The target was a bacterial protein containing a DUF4440 domain. Its site combined one face of a helix near the N-terminus with neighbouring strands and loops, including an acidic stretch and a small patch of valines. The binder was a 115-residue nanobody (VHH).

Target sequence: MTDASTILKLDQERREAMIRADVDALTELFADDMMWIHATARVDTKEGLLQSIGSGKTKYLAIETGDETVRFHSGLAFLSGVAVMKAEIAGETRDIQNRYTIVYAPAGERWKVVNWQSTSVRKPS

Starting nanobody: QLQLVESGGGLVQAGGSMRLSCAASRNISGYFVGWHRQAPGKQRELVAKIDRGYILYADSVKGRFTISRDNTKNTVYLQMNSLKVEDTAVYYCAAISREEIQLYWGQGTQVTVSS

Predicted complex (target, then binder):
């Protein structure tokens, strides 16, 4: 039986793989039809995101998360939380604070990411 | 502004035990908290984190380390048993504020496990 701790551990592995730019690990973690919706509303496919990470166009320097809640519906796992990240995108360093939901679906004996969606945490200036 | 101060580190022989404490300057209930570590020449990695409803451990420490919190003392603990040389690292307390989603780090405490 899959429980929340399995999803939480898998998502920690995904974050670590993104920081290492481990395209092979991410290829196994991402579903072929995954949709990655950035807080800017830009959409990556699995292939597009892997290309950006693998080429170094997008570098995840740090990813810390909290407030995680896992909900299971119709065989899917919905992990929501907050993320504080530092990334370098096309040579520019970005500090990112998001509330997010990432969706995992079973694929054989594994779970794969099928969707990422995030909303920027807005700070008054 | 949250201040986090780690204590309890030091030198310990392999197979021994050690307890780390992280004292917070404000009510810790407003934060998601955890422990990370950084071994020489390696990236900082998650050790354990605790929030309402779950605790997550790195595979390398599961069954040996226990994270806990005491909200009345505003303190997070890491009990480390069956220590291995591979556990040698600087250990950091981390917290993310619930309202502002702001990340805070302590300055770290050194743990050295000798054979």
């Amino acid at each position: 039986m899959t429980d929340a701790s399995t999803i939480l551990k898998l998502d920690q592995e995904r974050r670590e793989a993104m920081i290492r730019a481990d395209v092979d690990a991410l290829t196994e973690l991402f579903a072929d039809d995954m949709m990655w919706i950035h807080a800017t509303a830009r959409v990556d496919t699995k292939e597009g995101l892997l290309q950006s990470i693998g080429s170094g166009k997008t570098k995840y320097l740090a990813i810390e998360t909290g407030d995680e809640t896992v909900r299971f519906h119709s065989g899917l796992a919905f992990l929501s939380g907050v993320a504080v990240m530092k990334a370098e995108i096309a040579g520019e360093t970005r500090d990112i604070q998001n509330r997010y939901t990432i969706v995992y679906a079973p694929a054989g004996e594994r779970w794969k990411v099928v969707n990422w969606q995030s909303t920027s945490v807005r700070k008054p200036s | 502004q949250l201040q986090l101060v780690e204590s309890g580190g030091g030198l310990v022989q392999a197979g021994g035990s050690m307890r780390l404490s992280c004292a917070a300057s404000r009510n810790i209930s407003g934060y998601f908290v955890g422990w990370h570590r950084q071994a020489p020449g390696k990236q900082r990695e998650l050790v354990a984190k605790i929030d309402r409803g779950y605790i997550l451990y790195a595979d390398s420490v599961k069954g040996r380390f226990t994270i806990s919190r005491d909200n009345t003392k505003n303190t997070v603990y890491l009990q480390m048993n069956s220590l291995k040389v591979e556990d040698t690292a600087v250990y950091y307390c981390a917290a993310i504020s619930r309202e502002e989603i702001q990340l805070y780090w302590g300055q770290g405490t050194q743990v050295t496990v000798s054979s």

All structures and outcomes described here were computed, and none came from an assay. Residues are numbered sequentially along each chain, not by an antibody scheme. Each variant was made from, and compared with, the best design at that point, called the parent.

In the starting model, the target's acidic stretch, E64 to E68, was met by the binder's F32 in CDR1, K49, D51 and Y54 in CDR2, I96 and L103 in CDR3, and framework residues H36 and W105. The binder's L46, Y54, L56 and D59 lay along the helix, while its I101 and L103 covered the valines.

I96S appeared to impair predicted binding severely. In the parent, this CDR3 isoleucine rested against target E64 and T65, and with serine the nanobody could not be placed reliably on the target. Serine is small and polar, so the likely cause was the loss of nonpolar bulk against the strand. The mutation was dropped.

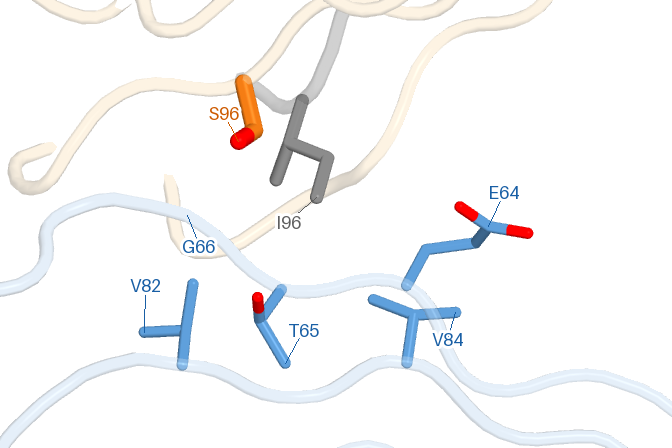
I96S is shown near target E64, T65, G66, V82 and V84, with the old side chain in gray, the new one in orange and target residues in blue. Throughout, dashed lines are the polar contacts of just the one model drawn; a bond that most other predictions lack is treated as absent in the text.

As a variant of the parent, Y54V+I96V was predicted to be a weaker binder. Binder Y54 had lain against target L8 and E68 and hydrogen-bonded to E68, whereas valine only grazed L8. V96 kept target E64 but no longer reached T65. Elsewhere, binder W105 lost target E64, while binder F32 picked up T65 and V82, and binder R98 formed a salt bridge with D67. Those gains apparently did not make up for two shortened side chains, though the cost could not be assigned to either one. Neither was kept.

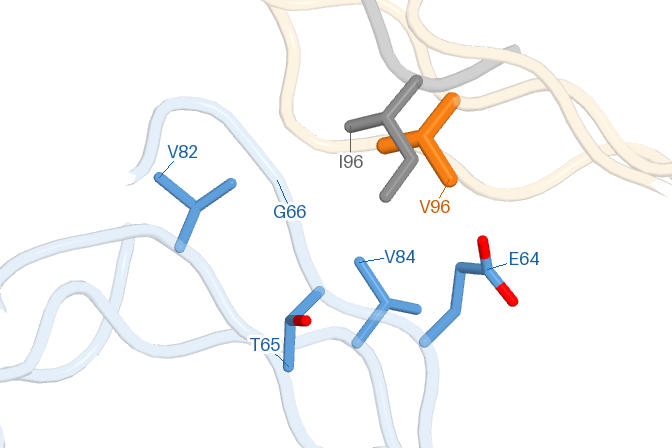
I96V is shown with target E64, T65, G66, V82 and V84.

Incorporating R52N was expected to boost affinity. The CDR2 arginine had made no lasting contact, despite the acidic residues nearby. Asparagine sat against target D67 and hydrogen-bonded to it, as well as to the backbone of D67 and E68, and the adjacent binder D51 gained contact with target G66. A short amide can both donate and accept hydrogen bonds, which probably suited this loop better than a long, flexible cation did. The R52N design became the parent.

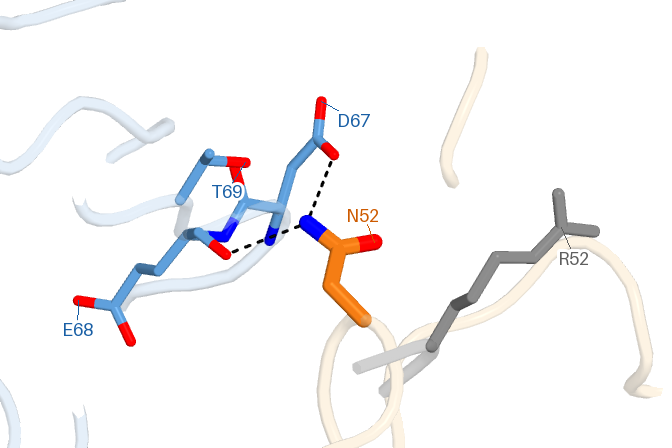
R52N is shown with target D67, E68 and T69.

Y54F appeared to impair binding in the model. Both tyrosine and phenylalanine at this CDR2 position leaned on target L8, so the contacts did not explain the loss. The hydroxyl may have been useful in the polar surroundings of target E68, but it made no steady hydrogen bond in this parent. The parent was unchanged.

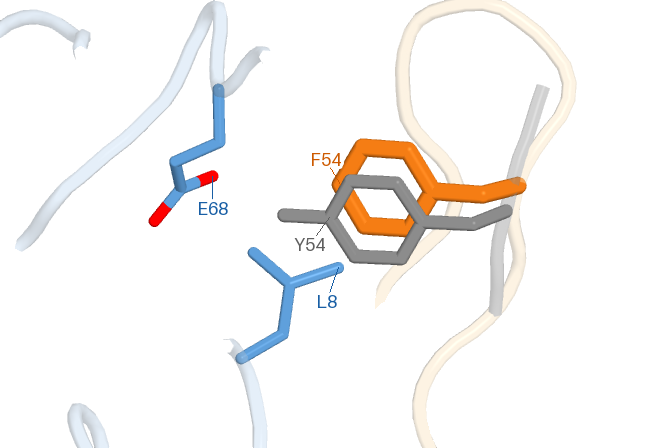
Y54F is shown with target L8 and E68.

The E100L variant was predicted to bind about as well as the parent. The CDR3 glutamate had only brushed target Q97, and leucine found no consistent partner. Exchanging a charge for a nonpolar group to so little effect suggested a position at the margin of the interface. The mutation was not carried forward.

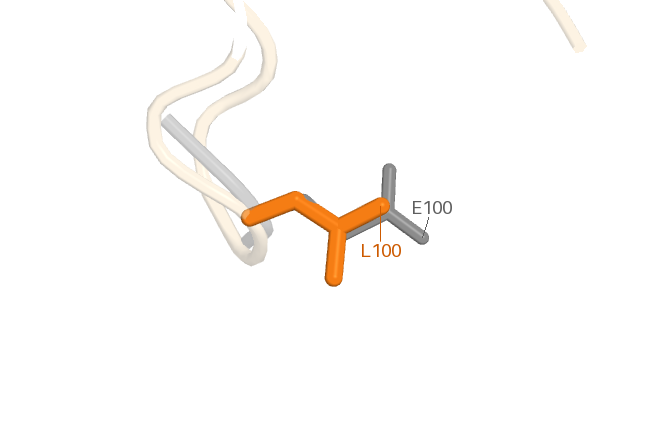
E100L is shown, with no target residue close enough to be drawn.

Incorporating N52H+L103Y was expected to reduce affinity sharply. In the parent, binder N52 supplied hydrogen bonds to target D67 and E68, and L103 in CDR3 fitted against target E64 and V84. The variant gave no trustworthy model of the complex. Each mutation put a larger ring where a smaller side chain had been in close contact, so crowding was plausible at either position, and the pair was discarded.

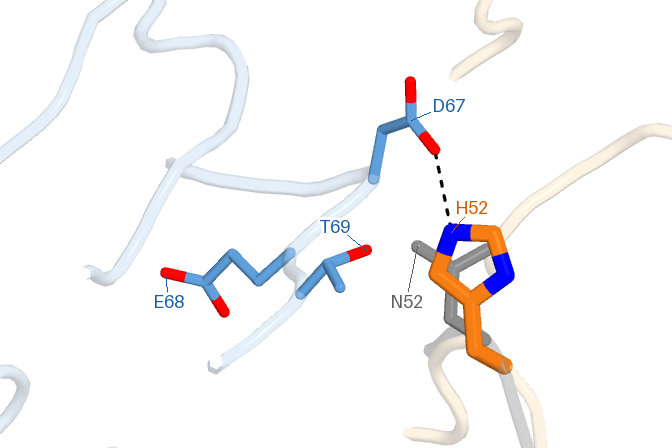
N52H is shown with target D67, E68 and T69.

L56M+I101S appeared to weaken predicted binding. In CDR2, L56 had touched L8, K9 and Q12 of the target helix, and methionine kept only L8 and Q12. In CDR3, S101 remained against target V82 and V121, but the backbone hydrogen bond to target Q97 was gone. Binder D59 also moved out of range of the like-charged target E13, without rescuing the variant. Reduced helix contact and a polar side chain on the valines could each have contributed, and neither mutation was retained.

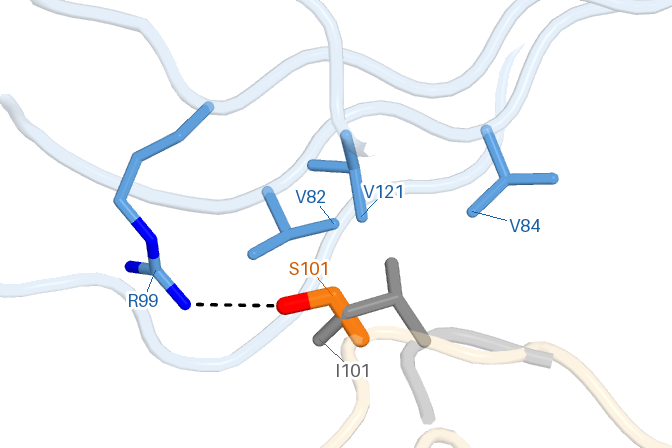
I101S is shown with target V82, V84, R99 and V121.

Relative to the parent, D51H+E100H was modelled as a weaker binder. Binder D51 had lain along target G66, D67 and E68 and hydrogen-bonded to the backbone of the last two, at the price of placing its charge near E68. Histidine removed that repulsion and hydrogen-bonded to E68, but lost the backbone bonds and the D67 contact. In CDR3, H100 reached target P124 and I96 gained target V84. The ring at position 51 may have fitted the loop poorly, although its effect was not separated from that of E100H. Both were set aside.

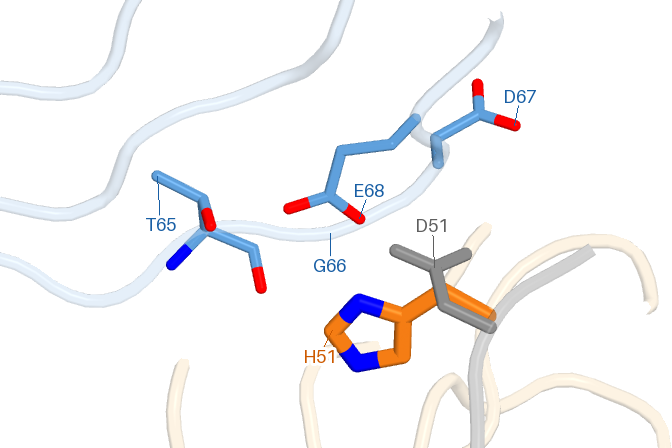
D51H is shown with target T65, G66, D67 and E68.

Incorporating S29G was not expected to alter affinity appreciably. Neither serine nor glycine at this CDR1 position held any contact with the target, and the extra backbone freedom of glycine brought no evident benefit or cost. The parent kept its serine.

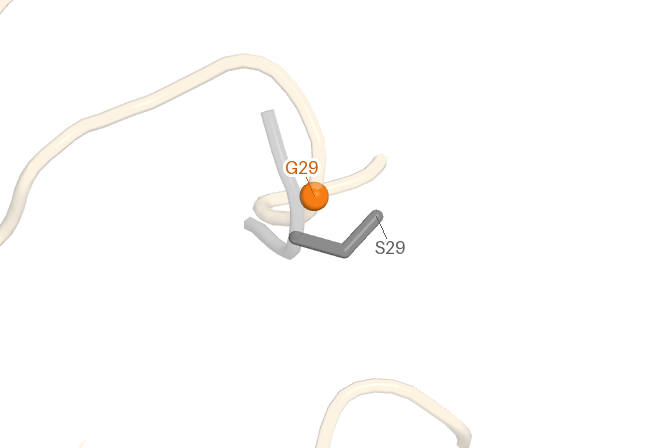
S29G is shown, with no target residue near enough to appear.

K49A+Y54M appeared to impair computed binding greatly. Binder K49 in CDR2 had formed a salt bridge with target E68 and hydrogen bonds to both the side chain and backbone of T65, while binder Y54 covered target L8. No dependable binding arrangement emerged for the variant. Alanine could make none of the lysine's side-chain bonds, which plausibly outweighed any relief from the nearby positive charge of target R15. The loss of the aromatic ring may have added to the damage, and the parent stood.

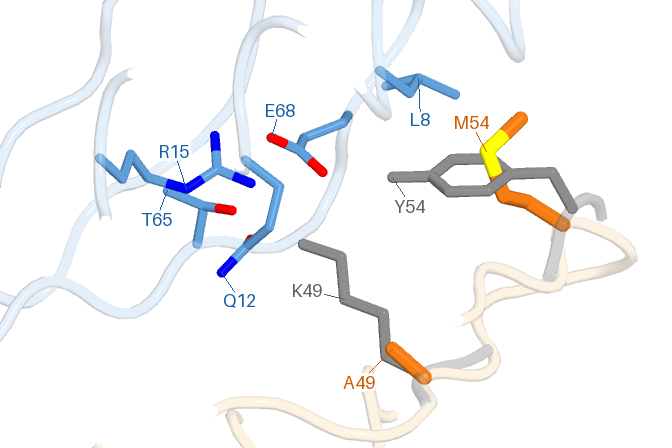
K49A+Y54M is laid onto the parent's pose, with target L8, Q12, R15, T65 and E68.

As a variant of the parent, K49Y+Y54W was predicted to be a far weaker binder. The same contacts with target T65, E68 and L8 were at stake, and again the nanobody's placement was uncertain. Tyrosine can hydrogen-bond but cannot replace a salt bridge, and two enlarged side chains may have been hard to accommodate. Together with the preceding variant, this suggested a need for lysine at binder position 49, although position 54 changed both times. These mutations were also dropped.

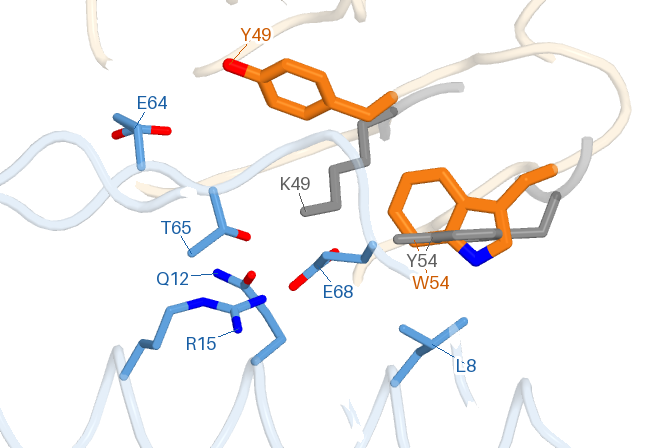
K49Y+Y54W is laid onto the parent's pose, with target L8, Q12, R15, E64, T65 and E68.

Incorporating F32K was expected to reduce affinity severely. The CDR1 phenylalanine had lain over target G66 and D67, and the lysine variant had no convincing docked position. Glycine leaves the backbone exposed for a flat ring to cover, and that fit probably mattered more than any attraction between lysine and the surrounding acids. F32 stayed in the binder.

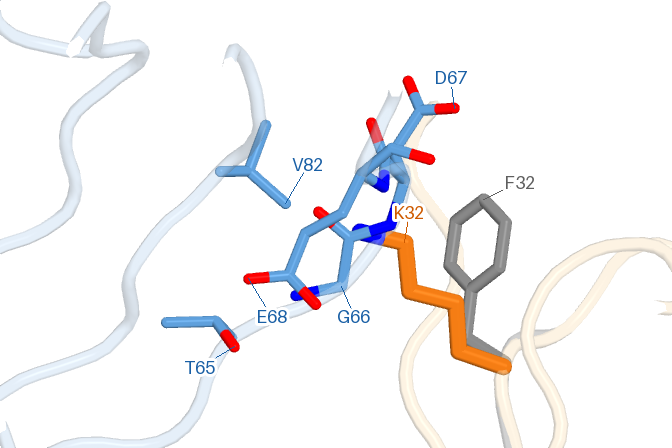
F32K is laid onto the parent's pose, with target T65, G66, D67, E68 and V82.

D51G+Y54F appeared to improve predicted binding. Glycine gave up all of binder D51's contacts, including its backbone hydrogen bonds, but also removed a negative charge from beside target E68. Binder F54 now rested on E68 as well as L8, while binder N52 lost its packing against target D67. Because Y54F alone had been unfavourable in the same parent, the gain seemed to depend on D51G, either by itself or through the pairing. Charge removal may not have been the whole reason, since the variant with histidine there had fared worse. Glycine perhaps relieved the repulsion while also leaving room for the ring to settle against E68. Both mutations were carried forward.

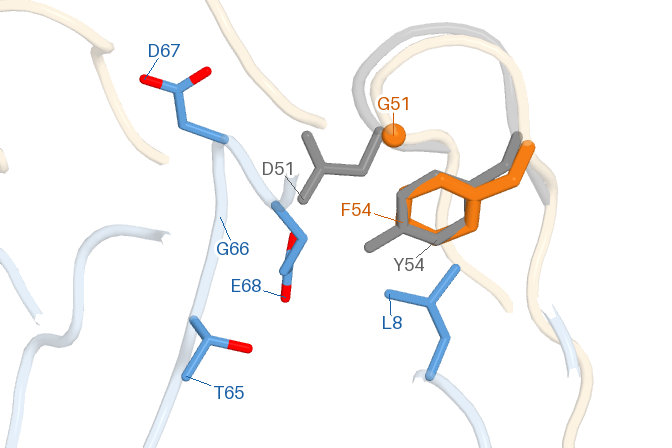
D51G+Y54F is shown with target L8, T65, G66, D67 and E68.

Against this new parent, I55T was modelled as a stronger binder. Neither isoleucine nor threonine at this CDR2 position made steady contact with the target, and the differences lay elsewhere. Binder Y57 gained a backbone hydrogen bond to target K9, and binder I96 exchanged target E64 for V82 and V84. The effect was presumably indirect, perhaps a small adjustment in how CDR2 sat on the helix. I55T joined the parent.

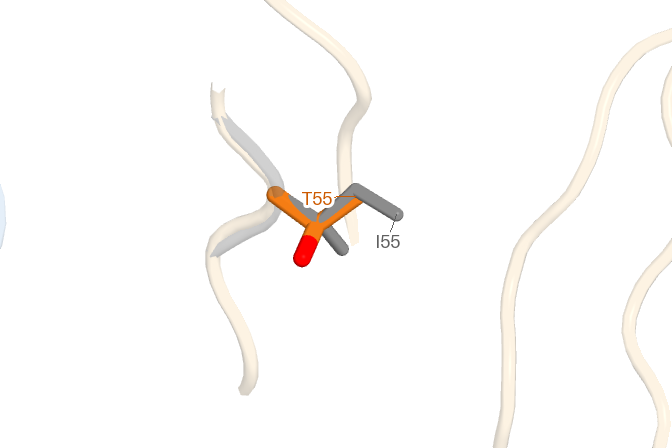
I55T is shown, with no target residue close enough to be drawn.

Incorporating A58W+R98N was expected to reduce affinity greatly. In CDR2, A58 had only skimmed target K9, and tryptophan reached Q12 and E16 on the helix. In CDR3, R98 had made a salt bridge with target D67 and a backbone hydrogen bond to target R99. Asparagine still touched D67 and hydrogen-bonded to R99, but could not form the salt bridge. Binder N52 also lost its hydrogen bonds to D67 and the E68 backbone, and binder L56 lost Q12. The missing charge, displacement by the bulky tryptophan, or both could have loosened the hold on the acidic loop. Neither mutation was kept.

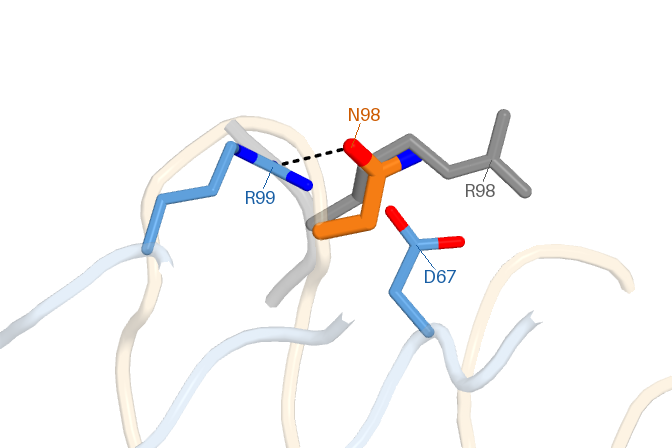
R98N is shown with target D67 and R99.

I96F+R98W appeared to impair binding severely in the prediction. In the parent, binder I96 nestled among target T65, V82 and V84, and binder R98 paired with target D67. The variant could not be positioned with any certainty. Phenylalanine may have been too large for the space, and tryptophan removed the charge while adding bulk, but their effects were not separated. The parent was retained.

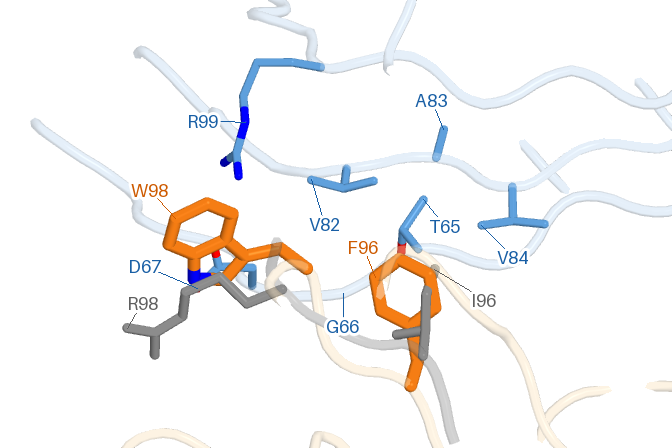
I96F+R98W is shown with target T65, G66, D67, V82, A83, V84 and R99.

The best design overall carried D51G+R52N+Y54F+I55T, all in CDR2. It was predicted to bind far better than the starting nanobody, and its interface was modelled with confidence.

Final nanobody: QLQLVESGGGLVQAGGSMRLSCAASRNISGYFVGWHRQAPGKQRELVAKIGNGFTLYADSVKGRFTISRDNTKNTVYLQMNSLKVEDTAVYYCAAISREEIQLYWGQGTQVTVSS

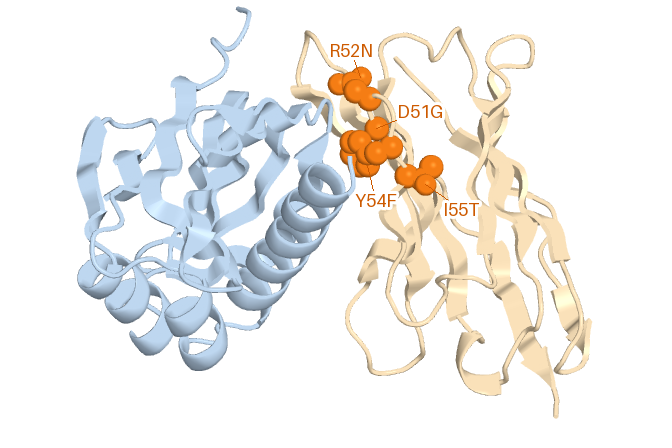
The whole final complex is shown with the target in pale blue, the binder in pale orange and the side chains that differ from the start as orange spheres.

The predictions favoured a binder that met the target's E64 to E68 stretch with well-placed polar groups and close nonpolar packing. Single mutations gave the clearest support for phenylalanine at binder position 32, over target G66 and D67, for asparagine at 52, bonding to D67 and the E68 backbone, and for isoleucine at 96, against T65 and the valines. They also favoured threonine over isoleucine at 55, despite its lack of direct contact. Paired mutations suggested, less firmly, keeping binder K49 and R98 as partners for target E68 and D67, binder I101 and L103 on the valine patch, and binder L56 on the helix. Glycine was preferred at 51 together with phenylalanine at 54, a ring that had been unfavourable while D51 remained.

The changes to avoid were those that shrank the nonpolar contacts or made them polar, removed the salt bridges to the acidic loop, or introduced large rings at binder positions 49, 51, 52, 58, 96, 98 or 103, although each of those rings was tried only alongside another mutation. Positions 29 and 100 offered no predicted gain with the residues tried. Positive charge was favoured where it had a specific acidic partner, at 49 and 98, and disfavoured at 32 and 52, where the models preferred a flat ring and a short amide.